The target is a transcriptional antiterminator from Thermoanaerobacter.

Target sequence: MYRVIKVLNNNVCMAKDDKNVECIVVGKGIGFGKRPGDIIEEDKLEKIFYVQEDVNKIKFSELMEKIRGDVIGIAEEIIAMAERIKSKKLNEHIHIALADHIAFAIERINMGIEIKTLLI

Starting minibinder sequence: SRAEKEREVSRIVDRFIRKRGGFSPKQRRELHKVGQKAFWVASDLLEDGLEDISAEEFLRLLNQ

A model of the two together, with the target as the first chain:
């Protein structure tokens, strides 16, 4: 049983399992209409991601503090799709690296908008 | 198929773009490039048994 902590997008949530361990749950529509405290519909659950290594926990916590949940959600959706198709799992540091990469790409794009706006 | 996978990645990126908003057409194209690259690099790593490569090498592949 998984209880929602935060909805990252319609297909990705942060949740707690029965052992009160934080995880990311991925599945089509799994976050739709959910609020913190709600129970995850397990028939929609396609993938669970746990951060287990101490270094990766620190990096993931920093990511969650600086990056909007929607960016983390899209990174997890892309990785979950590749993992589902290949029936293999990428190491958790790759999950963290991709989320940070996408966030950095968005930040660079937004800086471009801000610079152009200031010059007008 | 390859086309079906590309469309599914595009749908993921499109939902993100629509929900957040504020991206120009050029920025939307860049986000689609990033999303497609991320998916295919991840898929190639899994196919080649390289699921444990370093974060630095993964990021280098994304920037090629």
């Amino acid at each position: 049983m998984y209880r929602v902590i935060k909805v990252l997008n319609n297909n990705v949530c942060m949740a707690k399992d029965d052992k009160n361990v934080e995880c990311i749950v991925v599945g089509k529509g799994i976050g739709f209409g959910k609020r913190p405290g709600d129970i995850i519909e397990e028939d929609k659950l396609e993938k669970i991601f746990y951060v287990q290594e101490d270094v990766n926990k620190i990096k993931f916590s920093e990511l969650m503090e600086k990056i909007r949940g929607d960016v983390i959600g899209i990174a997890e959706e892309i990785i979950a799709m590749a993992e589902r198709i290949k029936s293999k799992k990428l190491n958790e540091h790759i999950h963290i690296a991709l989320a940070d990469h996408i966030a950095f790409a968005i930040e660079r794009i937004n800086m471009g908008i801000e610079i152009k706006t200031l010059l007008i | 198929s390859r086309a079906e996978k590309e469309r599914e990645v595009s749908r993921i990126v499109d939902r993100f773009i629509r929900k957040r908003g504020g991206f120009s057409p050029k920025q939307r194209r860049e986000l689609h490039k990033v999303g497609q690259k991320a998916f295919w690099v991840a898929s190639d790593l899994l196919e080649d048994g390289l699921e444990d490569i370093s974060a630095e090498e993964f990021l280098r592949l994304l920037n090629q």

All structures and outcomes described here were computed rather than measured.

## Step 1: Position 27

The first edit was Q to K at position 27, in the binder's second helix, where the glutamine rested against the target's I109. Following this edit, the complex was predicted to be less stable. The lysine still touched I109, and the binder even added contacts elsewhere, so the contacts offered no clear explanation. A charge beside a hydrophobic side chain may have been unwelcome.

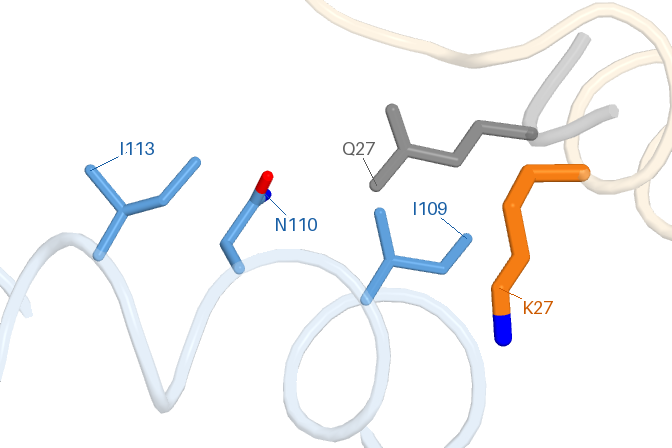
Q to K at position 27 beside the target's I109, N110 and I113, with the old side chain in gray, the new one in orange and target residues in blue. Throughout, dashed lines are the polar contacts of just the one model drawn; the description keeps to bonds found in a majority of the models.

## Step 2: Position 42

Farther along the second helix came A to L at position 42. The small alanine only grazed the target's A82 and L90.

The variant looked like a better binder than the parent sequence in the prediction, and it became the new parent. The leucine nestled against the target's I78, I79, A82 and L90. It probably filled a hydrophobic hollow that alanine had left mostly empty, outweighing a few contacts lost elsewhere.

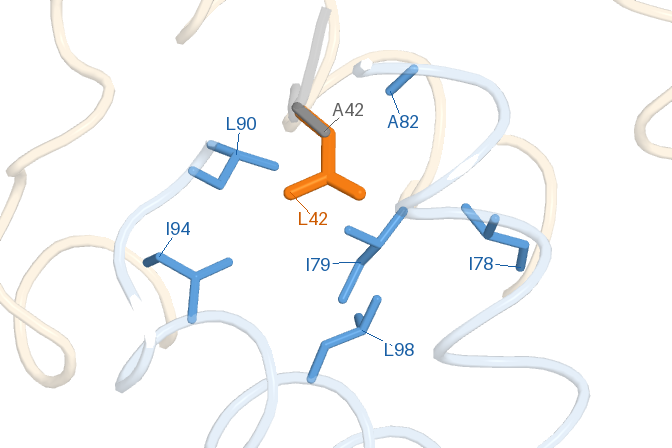
A to L at position 42, among the target's I78, I79, A82, L90, I94 and L98.

## Step 3: Position 39

The edit F to L at position 39 replaced a second-helix ring that lay across the target's M81, A82 and I85. Placed in the parent sequence, it left predicted binding about where it was, and it was not kept. Of those three partners, leucine reached only M81, which suggested that neither the ring nor its full reach was essential.

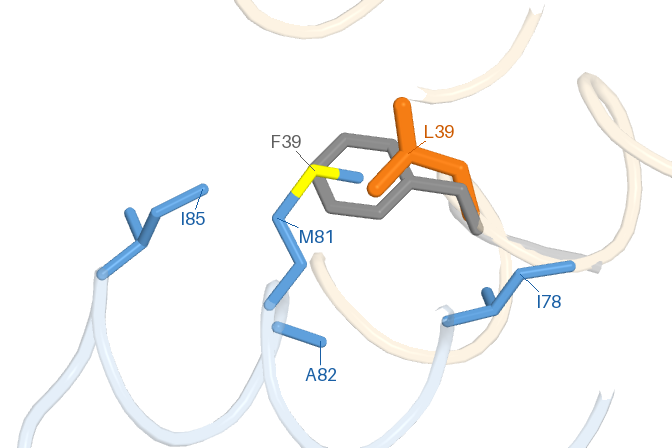
F to L at position 39, with the target's I78, M81, A82 and I85.

## Step 4: Position 16

In the first helix, F to Y at position 16 added a hydroxyl to a ring that touched the target's D70, V71, I74 and I106.

The modelled complex was less stable after this edit. The tyrosine made a hydrogen bond to the target's E77 and lay against D70, G73 and I74, but left V71 and I106. Satisfying the hydroxyl seemed to draw the ring out of a hydrophobic seat worth more than the new bond.

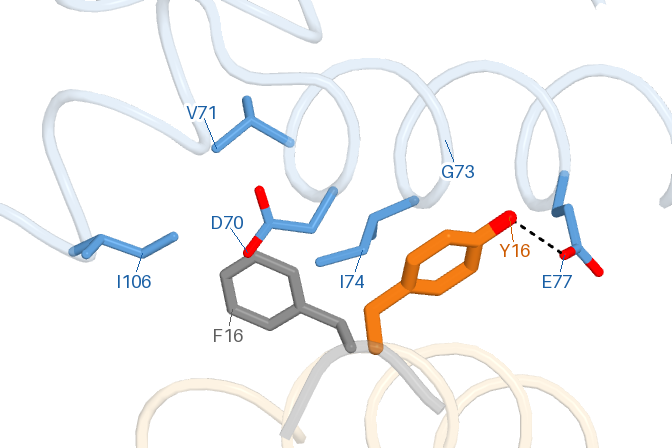
F to Y at position 16, with the target's D70, V71, G73, I74, E77 and I106.

## Step 5: Positions 35 and 47

Two second-helix edits came together: G to A at position 35 and E to P at position 47. The glycine brushed the target's I78, and the glutamate formed a salt bridge with its K86.

The variant looked like neither a better nor a worse predicted binder than the parent sequence, which stayed in place. Alanine remained at the fringe of I78, while proline gave up the salt bridge. The binder's L46 lost its hold on the target's K88, but its L50 and E51 gained contacts with L90 and N91, so gains and losses may have cancelled.

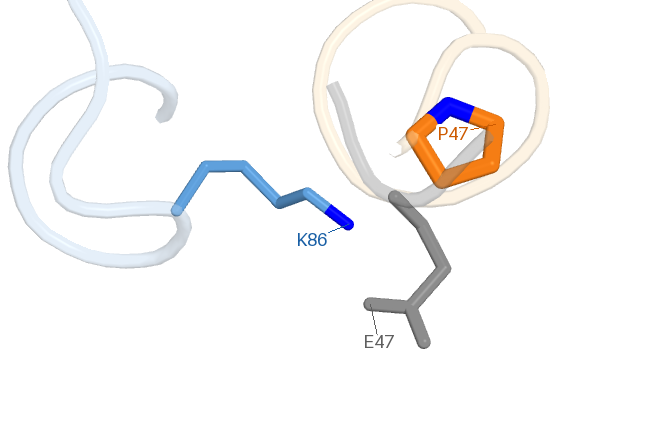
E to P at position 47, next to the target's K86.

## Step 6: Positions 31 and 43

This step paired L to S at position 31 with S to Q at position 43, both in the second helix. The leucine leaned on the target's I106 and I109, while the serine hardly reached its K86.

Together, the edits shifted predicted binding unfavorably. The glutamine touched the target's A82, I85 and K86 and hydrogen-bonded to the backbone of A82, but the new serine all but lost both isoleucines. Giving up that hydrophobic contact was a plausible cost, though neither edit was tested alone.

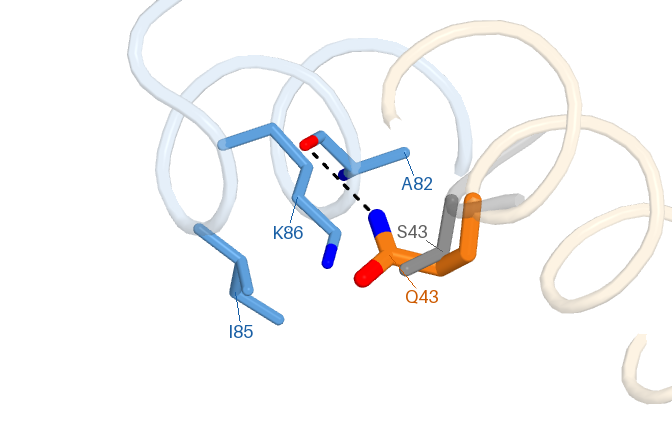
S to Q at position 43, with the target's A82, I85 and K86.

## Step 7: Position 20

Next was R to H at position 20, in the first helix. The arginine formed a salt bridge with the target's D70 and lay against its R68, despite their like charges.

With histidine in its place, the complex was computed to be less stable. The new residue touched D70 without a salt bridge and no longer met R68. Shorter and mostly uncharged, it probably could not replace arginine's reach and charged tip.

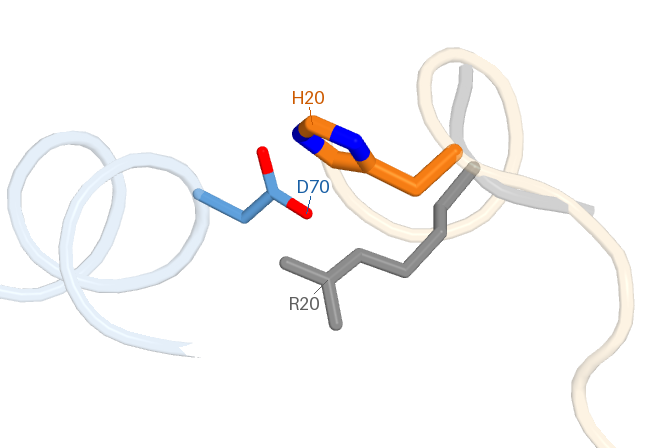
R to H at position 20 near the target's D70, with the old binder overlaid on the new pose.

## Step 8: Positions 12 and 53

Here I to M at position 12 came with I to A at position 53. The first isoleucine, in the first helix, sat against the target's I74, E77 and I78. The second, in the loop before the third helix, made a backbone hydrogen bond to the target's H93.

The variant looked like a better predicted binder than the parent sequence, and both edits were carried forward. Methionine kept E77 and I78 and exchanged I74 for M81, while the binder's A38 also settled against I78. Alanine preserved the bond to H93, which needed no particular side chain. The flexible methionine may have fitted this surface better, but the credit belonged to the pair.

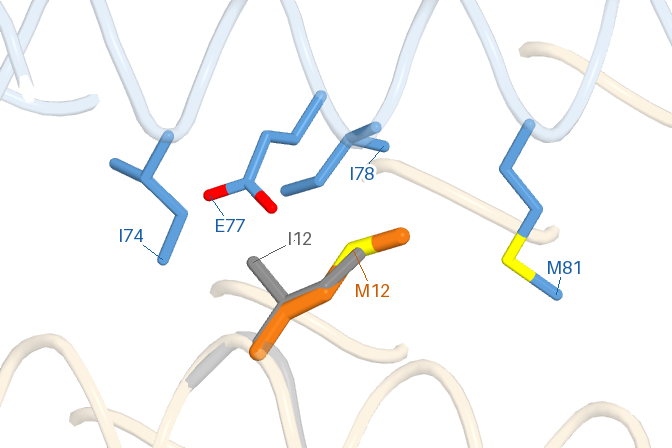
I to M at position 12, with the target's I74, E77, I78 and M81.

## Step 9: Position 6

The edit E to T at position 6 changed a first-helix residue with no lasting contact with the target. Placed in the parent sequence, it shifted modelled binding unfavorably. Threonine made no lasting contact either, yet the binder's A38 and L42 lost the target's I78, and its L46 lost E83. Any effect was presumably indirect, perhaps because threonine suits a helix less well than glutamate.

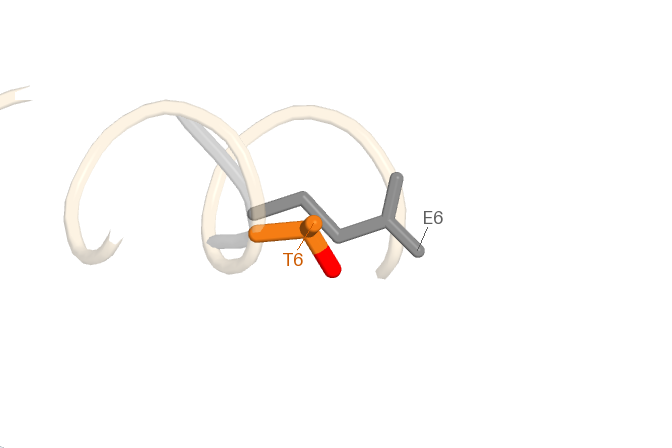
E to T at position 6, with the old binder overlaid on the new pose and no target residue near enough to draw.

## Step 10: Positions 13 and 59

This step combined V to P at position 13 with L to A at position 59. The valine, midway along the first helix, skimmed the target's I74. The leucine, in the third helix, rested on its A97 and H101.

Following these edits, the predicted complex was far less stable. Neither new residue held a contact, and the first helix lost several others, including the salt bridge from the binder's R15 to the target's E77. Proline may have distorted that helix, but its effect could not be separated from the loss of the leucine.

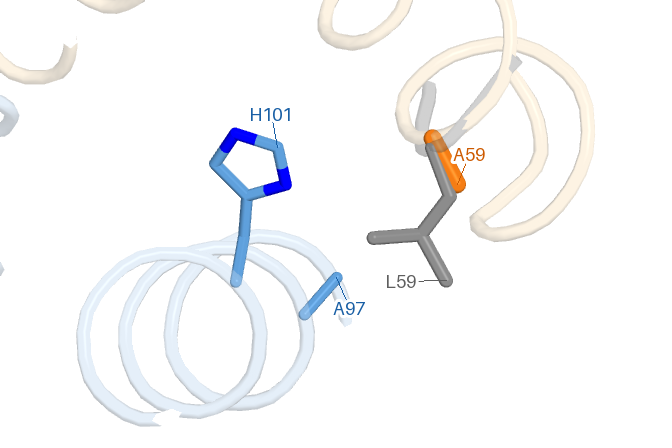
L to A at position 59, with the target's A97 and H101.

## Step 11: Positions 23 and 52

Two loop residues changed, through F to G at position 23 and D to S at position 52. The phenylalanine only brushed the target's N110, and the aspartate its N91 and H93.

In the prediction, this variant looked like a worse binder than the parent sequence. Glycine had no steady contact, serine remained as marginal as aspartate, and the binder's A38 left the target's I78. These small changes explained little, although glycine may have loosened its loop.

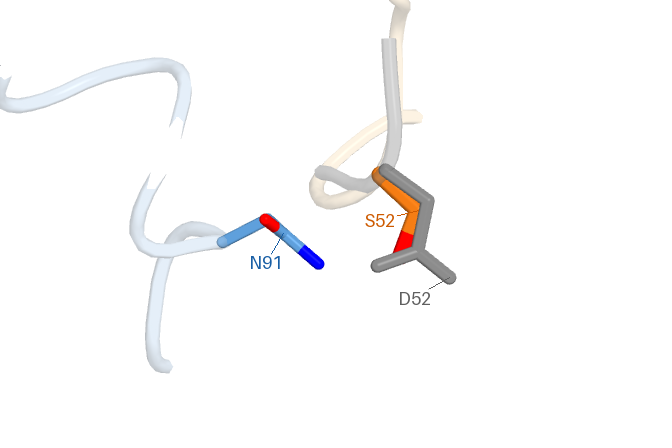
D to S at position 52, beside the target's N91.

## Step 12: Positions 55 and 58

The third helix received A to G at position 55 and F to A at position 58. The alanine lightly touched the target's H93 and A97, while the phenylalanine pressed against its I94, A97 and L98.

The pair shifted predicted binding very unfavorably. Glycine kept the same faint contacts, but the new alanine scarcely reached I94 and lost the other two partners. Removing the ring probably uncovered a hydrophobic patch, and glycine may also have weakened the helix.

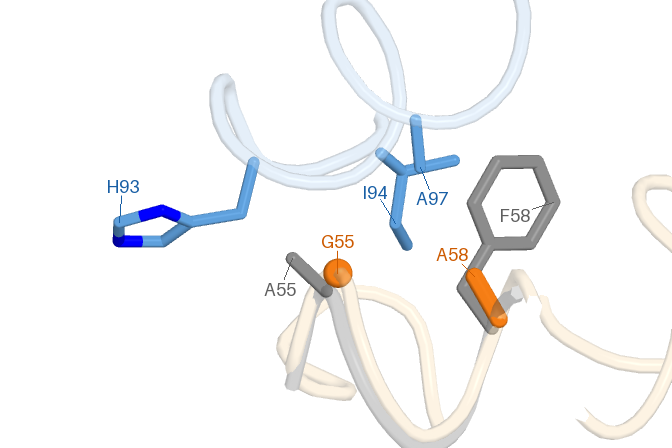
F to A at position 58 and A to G at position 55 near the target's H93, I94 and A97, with the old binder overlaid on the new pose.

## Step 13: Position 20

The edit R to Y at position 20 returned to the arginine that paired with the target's D70 and lay along its R68.

The resulting complex was predicted to be far less stable. Like histidine, tyrosine touched D70 but lost both the salt bridge and R68. The binder's F16, L31 and V34 also slipped off the target's I106, I109 and A105, respectively. Bulk was apparently no substitute for arginine, which may have helped seat this end of the binder.

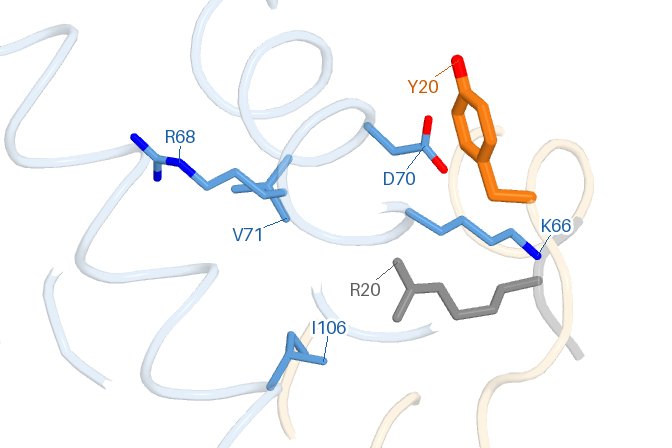
R to Y at position 20, with the target's K66, R68, D70, V71 and I106.

## Step 14: Positions 5 and 20

Both edits fell in the first helix: K to I at position 5 and R to K at position 20. The original lysine lay against the target's M81 and I85, and the arginine held D70 and R68 as before.

The variant looked like a far worse predicted binder than the parent sequence. Isoleucine kept both contacts, and the new lysine even kept the salt bridge to D70. However, R68 was lost again, along with the same three hydrophobic contacts as in the tyrosine variant. This hinted that arginine's length and flat tip mattered beyond its charge, though the edit at position 5 may have contributed.

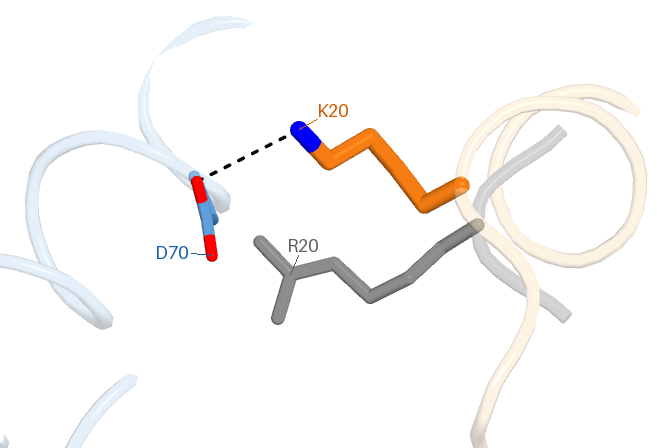
R to K at position 20 near the target's D70, with the old binder overlaid on the new pose.

## Step 15: Positions 47 and 59

This step joined E to D at position 47 with L to Y at position 59. The glutamate paired with the target's K86, and the leucine sat on its A97 and H101.

In the parent sequence, these edits left computed binding roughly unchanged, and they were not carried forward. Aspartate preserved the salt bridge. Tyrosine kept both of leucine's partners and added hydrogen bonds to the target's D100 and the backbone of A97. Such bonds may do little more than replace bonds to water.

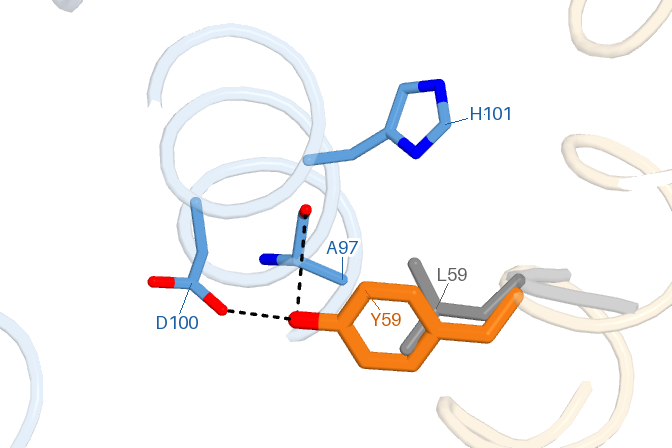
L to Y at position 59, with the target's A97, D100 and H101.

## Step 16: Positions 39 and 62

The edits were F to M at position 39 and L to H at position 62. The phenylalanine covered the target's M81, A82 and I85, and the third-helix leucine touched its H101.

Following both edits, the modelled complex was less stable. Methionine kept M81 and A82 and traded I85 for I78. Histidine held no steady contact, and the binder's L59 lost the target's A97. Either edit could have been responsible.

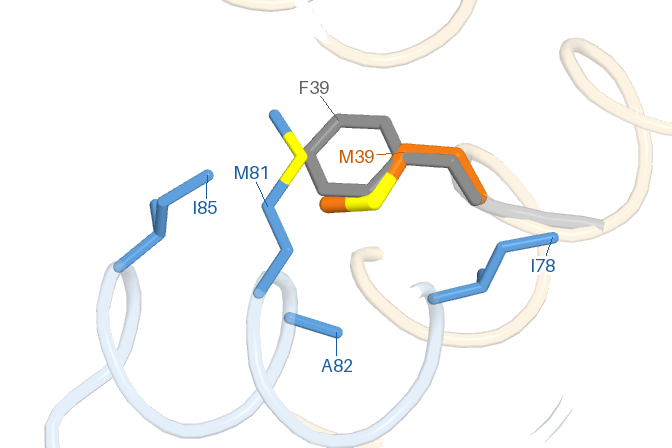
F to M at position 39 in the double variant, with the target's I78, M81, A82 and I85.

## Step 17: Position 39

Here F to M at position 39 was made alone, again replacing the ring on the target's M81, A82 and I85.

The variant looked like a far worse predicted binder than the parent sequence. Methionine retained M81 and A82 but not I85, and the binder's L46 lost the target's E83. The contacts did not explain the drop, since leucine had touched less at no apparent cost. Nor did they explain why the loss was milder with histidine at position 62.

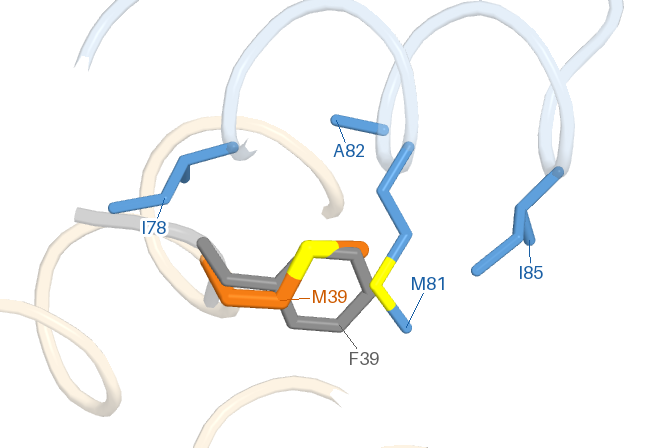
F to M at position 39 alone, near the target's I78, M81, A82 and I85, with the old binder overlaid on the new pose.

## What this target wants

The best design came from step 8 and carried A to L at position 42, I to M at position 12 and I to A at position 53. It was predicted to bind far better than the starting design, with a confidently modelled interface.

Final sequence: SRAEKEREVSRMVDRFIRKRGGFSPKQRRELHKVGQKAFWVLSDLLEDGLEDASAEEFLRLLNQ

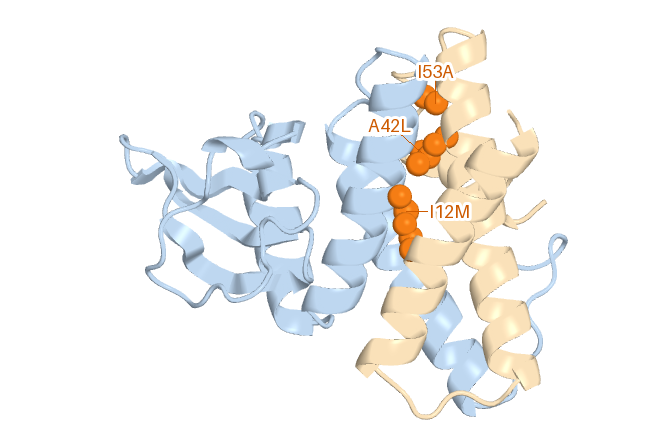
The whole final complex, with the target in pale blue, the binder in pale orange and the side chains that differ from the start as orange spheres.

The predictions favor hydrophobic coverage of the target's helices. The clearest case is leucine at binder position 42, against the target's I78, I79, A82 and L90. They also favor phenylalanine at 16, against V71, I74 and I106, and phenylalanine or leucine at 39, against M81. On the weaker evidence of paired edits, they favor methionine at 12, leucine at 31 and phenylalanine at 58, with a large side chain at 59 facing the target's A97 and H101.

Among the binder's polar residues, the predictions favor arginine at 20, beside the target's D70 and R68, glutamine over lysine at 27, and glutamate over threonine at 6. Position 47 appears more tolerant, and alanine suffices for the backbone bond from 53 to the target's H93.

They argue against tyrosine at 16, methionine at 39, trimming the large hydrophobic side chains to alanine or serine, and probably proline or glycine inside a helix. Above all, they disfavor giving up hydrophobic packing for an extra hydrogen bond.